Student: An aspartate stands out in a loop at this site, a negative charge beside a proline. The target is a Mycobacterium PASTA domain protein: MYGFTKFSQAQVDSPKPAGDVVGTNPPAGTTVPVDSVIELQVSRGNQFVMPDLSGMFWTDAEPRLRALGWTGVLDKGPDVDAGGSQHNRVVYQSPPAGSGVNRDGIITLKFGQ

The starting binder is this nanobody: QVQLVESGGGLVQPGGSLRLSCAASGFTISDYDMNWYRQVPGQGLEWVTSITYSGKTYYADSVKGRFTVSRDNPKSTVSLQMNSLKPEDTGVYYCMALPVYPSGGRHWGQGTQVTVSS

Backbone model:
Amino acid sequence: MYGFTKFSQAQVDSPKPAGDVVGTNPPAGTTVPVDSVIELQVSRGNQFVMPDLSGMFWTDAEPRLRALGWTGVLDKGPDVDAGGSQHNRVVYQSPPAGSGVNRDGIITLKFGQ
Amino acid sequence: QVQLVESGGGLVQPGGSLRLSCAASGFTISDYDMNWYRQVPGQGLEWVTSITYSGKTYYADSVKGRFTVSRDNPKSTVSLQMNSLKPEDTGVYYCMALPVYPSGGRHWGQGTQVTVSS
């Protein structure tokens, strides 16, 4: 390998395992001079992926989040008139299902009434 | 062997459209929530959209109204229709399968590059 491309590292929040490279700056595929510095964006591994809690009873939703390693505070929003089938069941969550959530992040749930 | 393979990336002008595909092999996606993430230059891994095992869809605010996710469980594929593309949508798009049941494994694809440039 001729010449040297230098690397620096920055940690970023990510649901990927700690230590995984999740990106670069400049982006992968960019042509760079031999003496360029490329920043590797390295996962902190500090996020879990938000599950779909829709339809879970309120007594089940928080324990599931805690089992994923969540240590934050539950923000219970106002109950929502969503019909009898959704009584005491999650009808709203923030962050949305699939998003990355910091371990100590705020999660908002609203339940049906 | 479990694998997710993204395809359909490419170079497109601002305002253009692309359709990404994510094909699963070695497993079926019926018991998985399927997700799209992107690595944006200068930023970490950003969540884009999800489609749950039951078909509910969720979108990041930055893509709502422009992107549409869909799934075809019999074909073990997920698609992402991207319309009205902007330069800030440039990035490597990753498909991720998240198991509904804890005994399943999380799977990531290798990514497909999307470049929006005039």

How does it sit?

Tutor: Every structure and binding effect here is computed, and none of these binders has been made or tested. Numbering runs sequentially along each chain, without antibody conventions. The aspartate is target D52. The binder's CDR2 lies by it and the target's P96–G98 stretch, CDR3 reaches target V49 and R64, and the framework covers target P15 and K16. Each mutant is built on the incumbent, the best design so far, and swaps always refer to the binder.

Student: Take D33→E with Y58→G. D33 grazes target D52, and Y58 rests on target P96 and A97. Would that be expected to raise or lower binding?

Tutor: Lower it sharply, most likely. No reliable pose emerges. Glycine removes the ring covering the proline, and glutamate may push negative charge toward target D52, so either could be responsible.

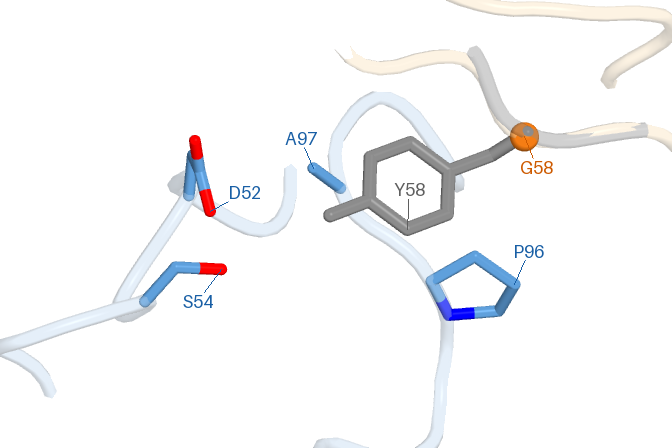
Y58→G near target P96 and A97, with the old side chain gray, the new one orange and target residues blue. These views use one predicted model apiece and draw its polar contacts as dashes; the text goes by what most predictions agree on, which may be fewer bonds.

Student: T52 leans on target D52, and R106 hydrogen-bonds to the backbone of target P15. Is T52→F with R106→T bad news?

Tutor: Yes, predicted binding suffers badly, and the placement becomes uncertain. Phenylalanine may be too bulky beside the aspartate, though the arginine goes too.

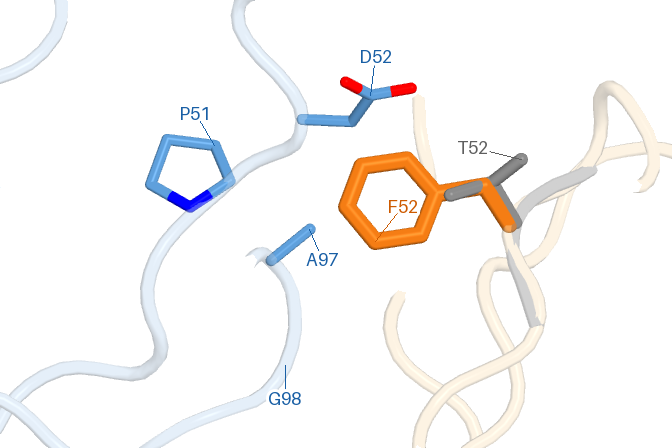
T52→F beside target P51 and D52.

Student: Next come Y53→W and Y58→W. Y53 has no lasting contact, and Y58 covers target P96 and A97. Does binding rise?

Tutor: Yes, it is predicted to rise greatly, making this the incumbent. W58 keeps those contacts and adds target Q93, while W53 finds no consistent partner. The broader ring at 58 is the likelier cause, although the swaps aren't separated.

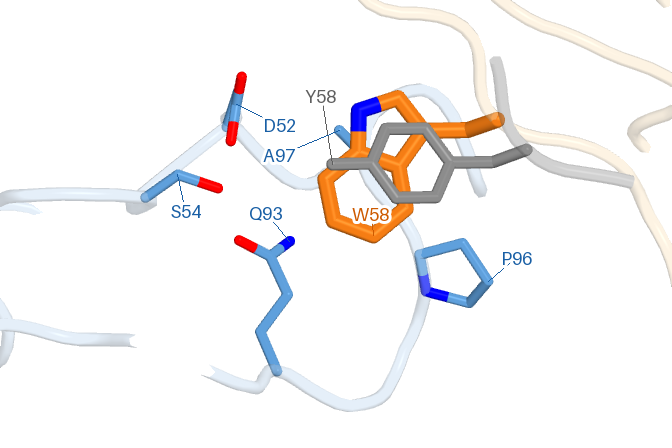
Y58→W with target Q93, P96 and A97.

Student: N35 brushes target G98, and K56 hydrogen-bonds to target S54. Which way would N35→R with K56→Y move binding?

Tutor: Far down, most likely, with no dependable pose. Arginine may not fit against the target's backbone, and tyrosine may not reproduce lysine's bond.

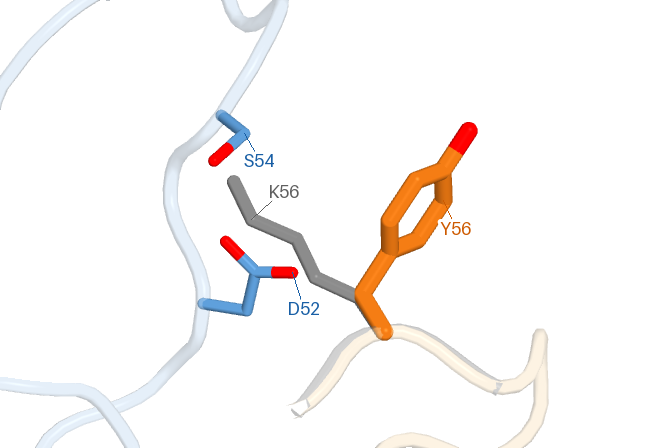
K56→Y near target D52 and S54.

Student: Is there bad news in W58→R with V100→E? W58 spans target Q93, P96 and A97, while V100 currently holds no stable contact.

Tutor: Yes, modelled binding drops steeply and the pose is unresolved. A flexible, charged arginine is probably a poor cover for proline and alanine, but the glutamate may contribute.

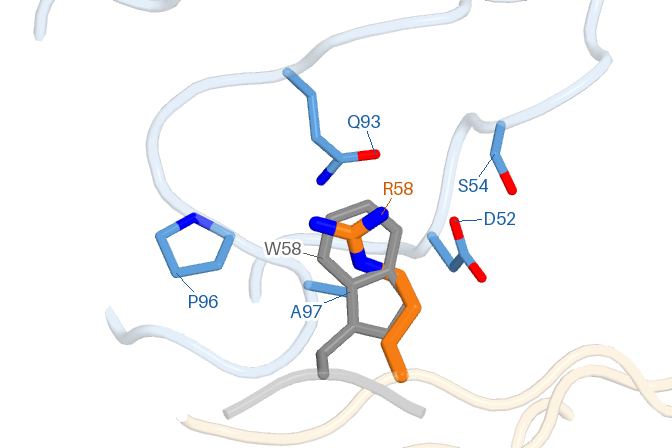
W58→R by target Q93, P96 and A97.

Student: K56→Q and W58→F change the bond donor to target S54 and the ring over target P96. Does binding go up?

Tutor: No, it is predicted to fall a long way, without a trustworthy pose. The swaps look conservative, but one shrinks the ring and the other removes a positive charge near target D52, and either could matter.

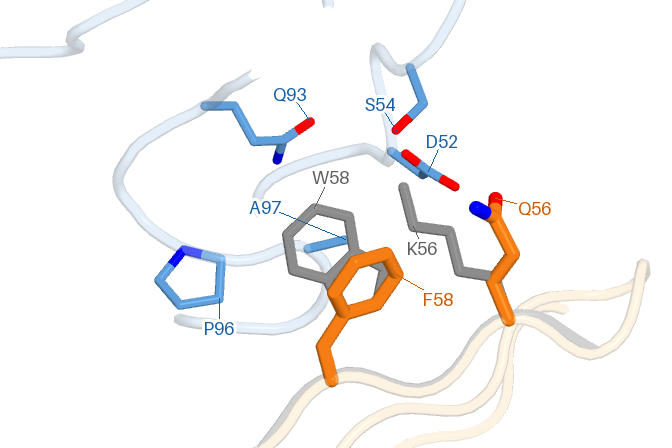
W58→F and K56→Q near target D52, S54 and P96.

Student: N35→K and T52→H replace a light touch on target G98 and a contact with target D52. Would you expect stronger or weaker binding?

Tutor: Much weaker, most likely. The binder finds no convincing position. Both side chains grow, so crowding could outweigh any attraction to the aspartate.

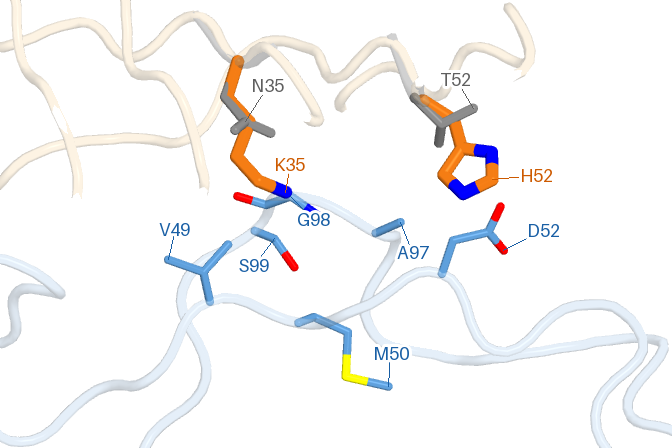
T52→H and N35→K near target D52 and G98.

Student: T52 sits against target D52, and L98 against target V49. Do T52→Y and L98→R spell trouble?

Tutor: Yes, predicted binding suffers heavily, and no clear pose remains. This again puts a ring at 52, while also placing a charge against a greasy valine.

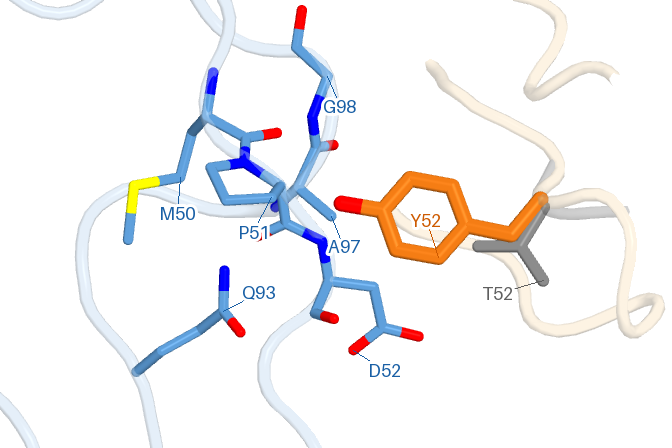
T52→Y near target P51, D52 and A97.

Student: S50 hydrogen-bonds to the backbone of target A97, and K56 to target S54. Does binding rise after S50→D with K56→S?

Tutor: No, it falls sharply in the prediction, with the placement in doubt. Aspartate cannot donate a hydrogen bond as serine does, and serine at 56 may be too short to reach.

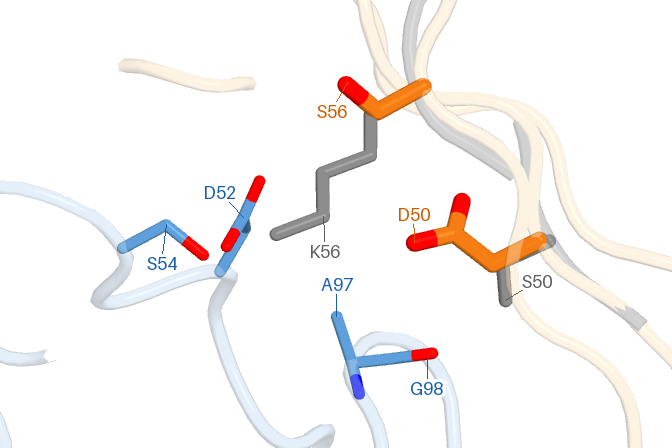
S50→D and K56→S near target S54 and A97.

Student: S50→K and R106→F replace residues bonded to the backbone at target A97 and P15, respectively. Up or down?

Tutor: Well down, most likely, and no pose is credible. Lysine may overfill the serine's space, and phenylalanine's ring cannot supply arginine's bond.

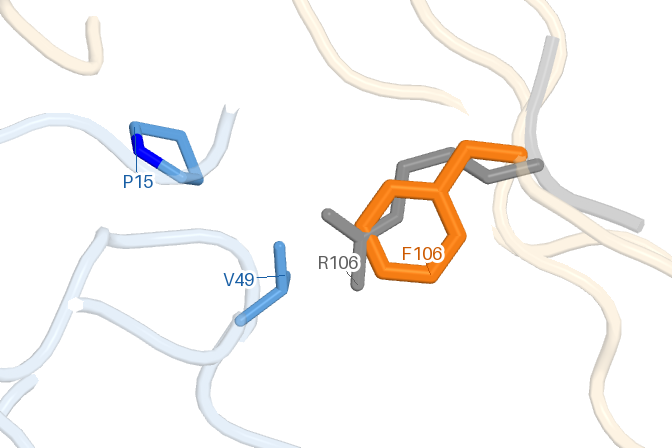
R106→F beside target P15 and V49.

Student: Is T52→N with W58→Y bad news? The old residues meet target D52 and the patch around target P96.

Tutor: Yes, computed binding is far poorer, and the pose is unsettled. Tyrosine at 58 supported a pose in the starting design, so I suspect asparagine adds harm beyond the loss of tryptophan.

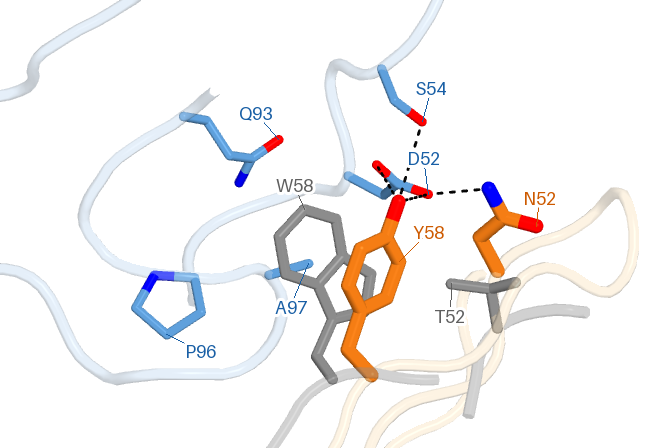
W58→Y and T52→N near target D52, Q93 and P96.

Student: T52 contacts target D52, and R106 bonds to the backbone of target P15. Does binding climb with T52→S and R106→K?

Tutor: No, predicted binding stays about flat, so the incumbent remains. S52 keeps the contact and adds a hydrogen bond to target D52. K106 only skims target P15 and V49, while V100's backbone bonds to target R64. Gains and losses may cancel.

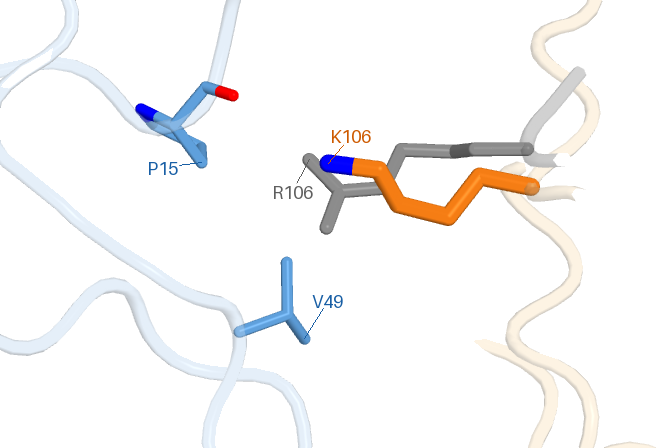
R106→K beside target P15 and V49.

Student: S50→Y and K56→N alter the partners of target A97 and S54. Should that raise or lower binding?

Tutor: Lower it greatly, most likely, although there is a pose to inspect. Y50 lies against target P51, D52, A97 and G98 and bonds to that aspartate's backbone, while D33 gains a salt bridge to target R64. But N56 holds nothing steadily, Y37 loses target P15 and G100, and W47 loses target P96. The ring may shift the framework out of place.

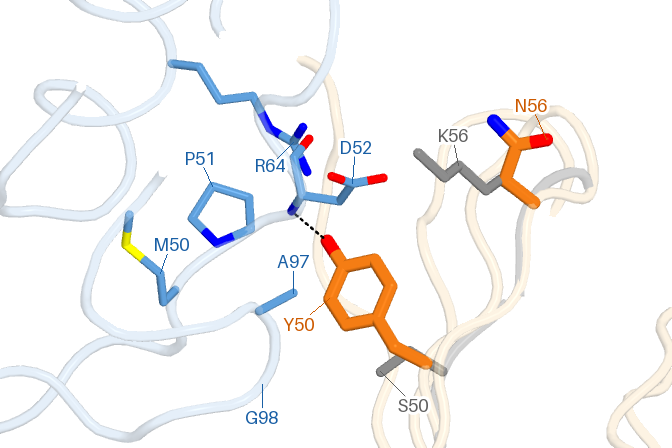
S50→Y and K56→N with target P51, D52, A97 and G98.

Student: G105 has no regular target contact, and R106 has its bond to target P15. Are G105→P and R106→Q bad news?

Tutor: No, good news: predicted binding rises, and this becomes the incumbent. P105 stays clear of the target, and Q106 only brushes target P15 and V49. The contacts don't explain the gain. Proline might stiffen CDR3, and the arginine's bond appears dispensable.

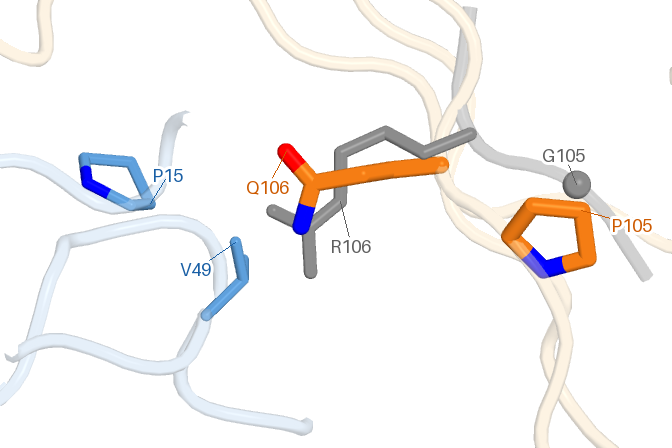
R106→Q and G105→P near target P15 and V49.

Student: W58 now covers target D52, Q93, P96 and A97, while S103 has no fixed partner. Does binding rise with W58→T and S103→Q?

Tutor: No, it is expected to plunge, with no reliable pose. Threonine probably cannot span that surface, though the glutamine's effect is unknown.

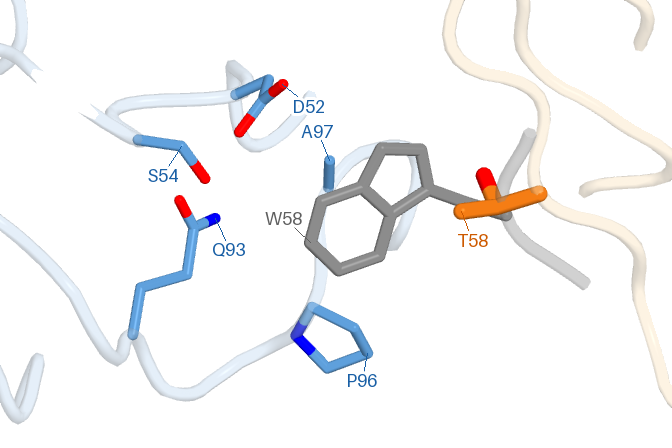
W58→T by target D52, Q93, P96 and A97.

Student: S50→F and T52→Y put rings where small residues meet target A97 and D52. Which direction would binding take?

Tutor: Steeply down, most likely, and the model cannot place the binder with assurance. Crowding would fit the earlier mutants with rings at either position.

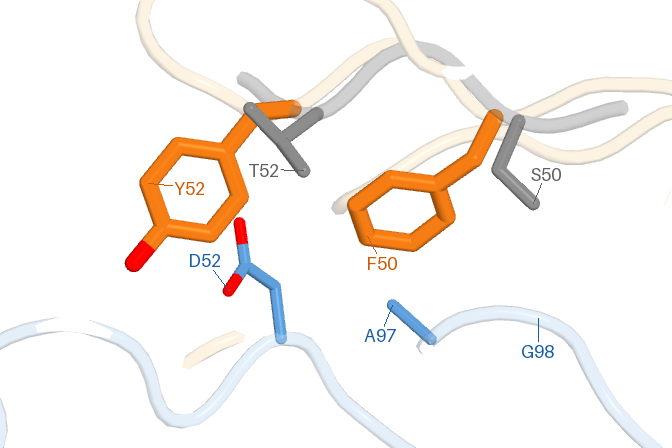
S50→F and T52→Y near target D52, A97 and G98.

Student: T52 rests on target D52, and W53 still lacks a consistent contact. Is T52→G with W53→Y bad news?

Tutor: No, predicted binding improves, giving a new incumbent. G52 hardly meets the target, but the restored Y53 lies against target D52 and M56, bonds through its backbone to that aspartate, and bonds to the backbone of target S54. D33 bonds to the backbone of target D52 despite their like charges. K56 loses its bond to target S54, Y37 its bond to target G100, and Q39 its contact with target G23. Since Y53 had no lasting contact in the starting design, glycine plausibly lets the loop settle closer.

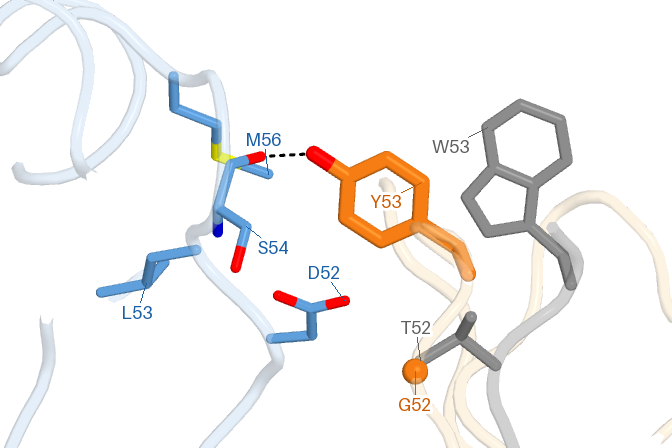
W53→Y and T52→G with target D52, S54 and M56.

Student: S50 bonds to the backbone of target A97, and Y101 grazes target R64. Does binding rise after S50→G with Y101→F?

Tutor: No, it stays roughly level in the prediction, and the incumbent stands. G50 loses the bond, F101 still grazes target R64, and Q39 regains target G23. Smallness at 50 seems to matter more than the hydroxyl.

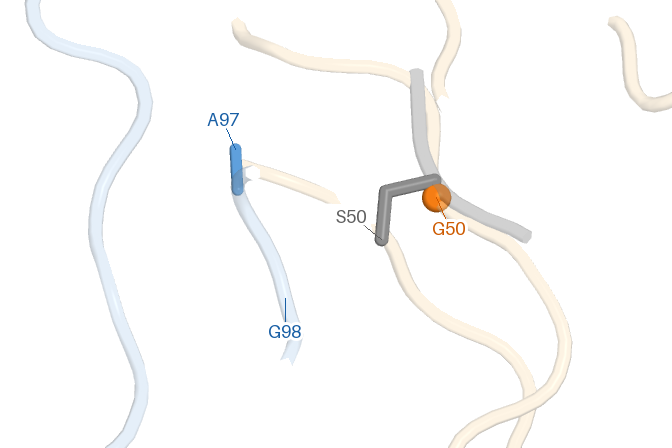
S50→G beside target A97 and G98.

Student: S50→R and P102→A change that same serine and a proline lightly touching target R64 and A67. Higher or lower?

Tutor: Far lower, most likely, with no believable pose. Arginine probably overfills position 50, though losing proline could also loosen CDR3.

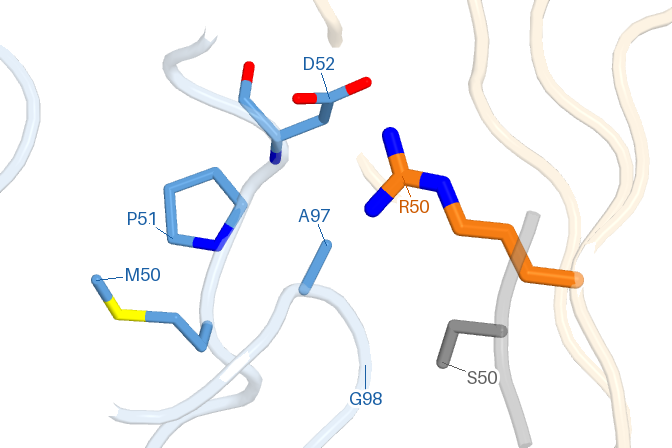
S50→R near target P51, D52, A97 and G98.

Student: Which design is best overall?

Tutor: The one carrying T52→G, Y58→W, G105→P and R106→Q, with position 53 back to tyrosine. Its modelled interface is confident, and it is predicted to bind far better than the start: QVQLVESGGGLVQPGGSLRLSCAASGFTISDYDMNWYRQVPGQGLEWVTSIGYSGKTWYADSVKGRFTVSRDNPKSTVSLQMNSLKPEDTGVYYCMALPVYPSGPQHWGQGTQVTVSS

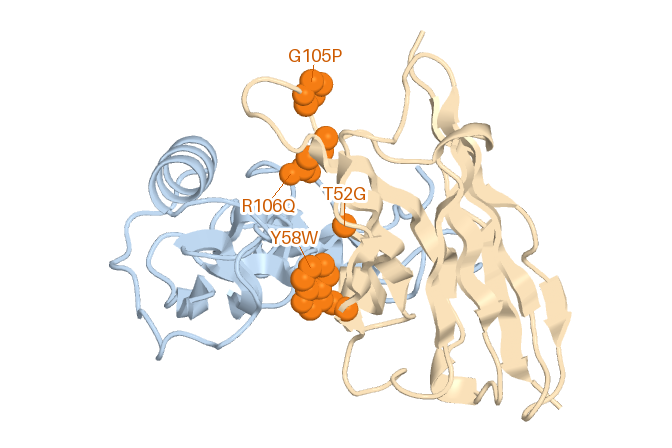
The final complex, with the target pale blue, the binder pale orange and side chains that differ from the start as orange spheres.

Student: So what does this target want from a binder?

Tutor: The predictions favor tryptophan at binder 58, spread over target D52, Q93, P96 and A97. They favor small residues nearby, serine or glycine at 50 and glycine at 52, with Y53 and the binder's S54 hydrogen-bonding to target D52. Around that center, binder W47 covers target P96 to S99, Y37 bonds to target G98, nonpolar M96 and L98 cover target V49, L45 and W108 meet target K16, and the CDR3 backbone bonds to target R64. Proline at 105 with glutamine at 106 is favored as a pair.

The predictions argue against bulk or charge at 50, anything larger than threonine at 52, long positive residues at 35, and replacing W58. K56, finally bonded to the backbone of target V91, also looks worth keeping. Every swap comes paired with another, so these preferences are inferences, strongest where several mutants agree.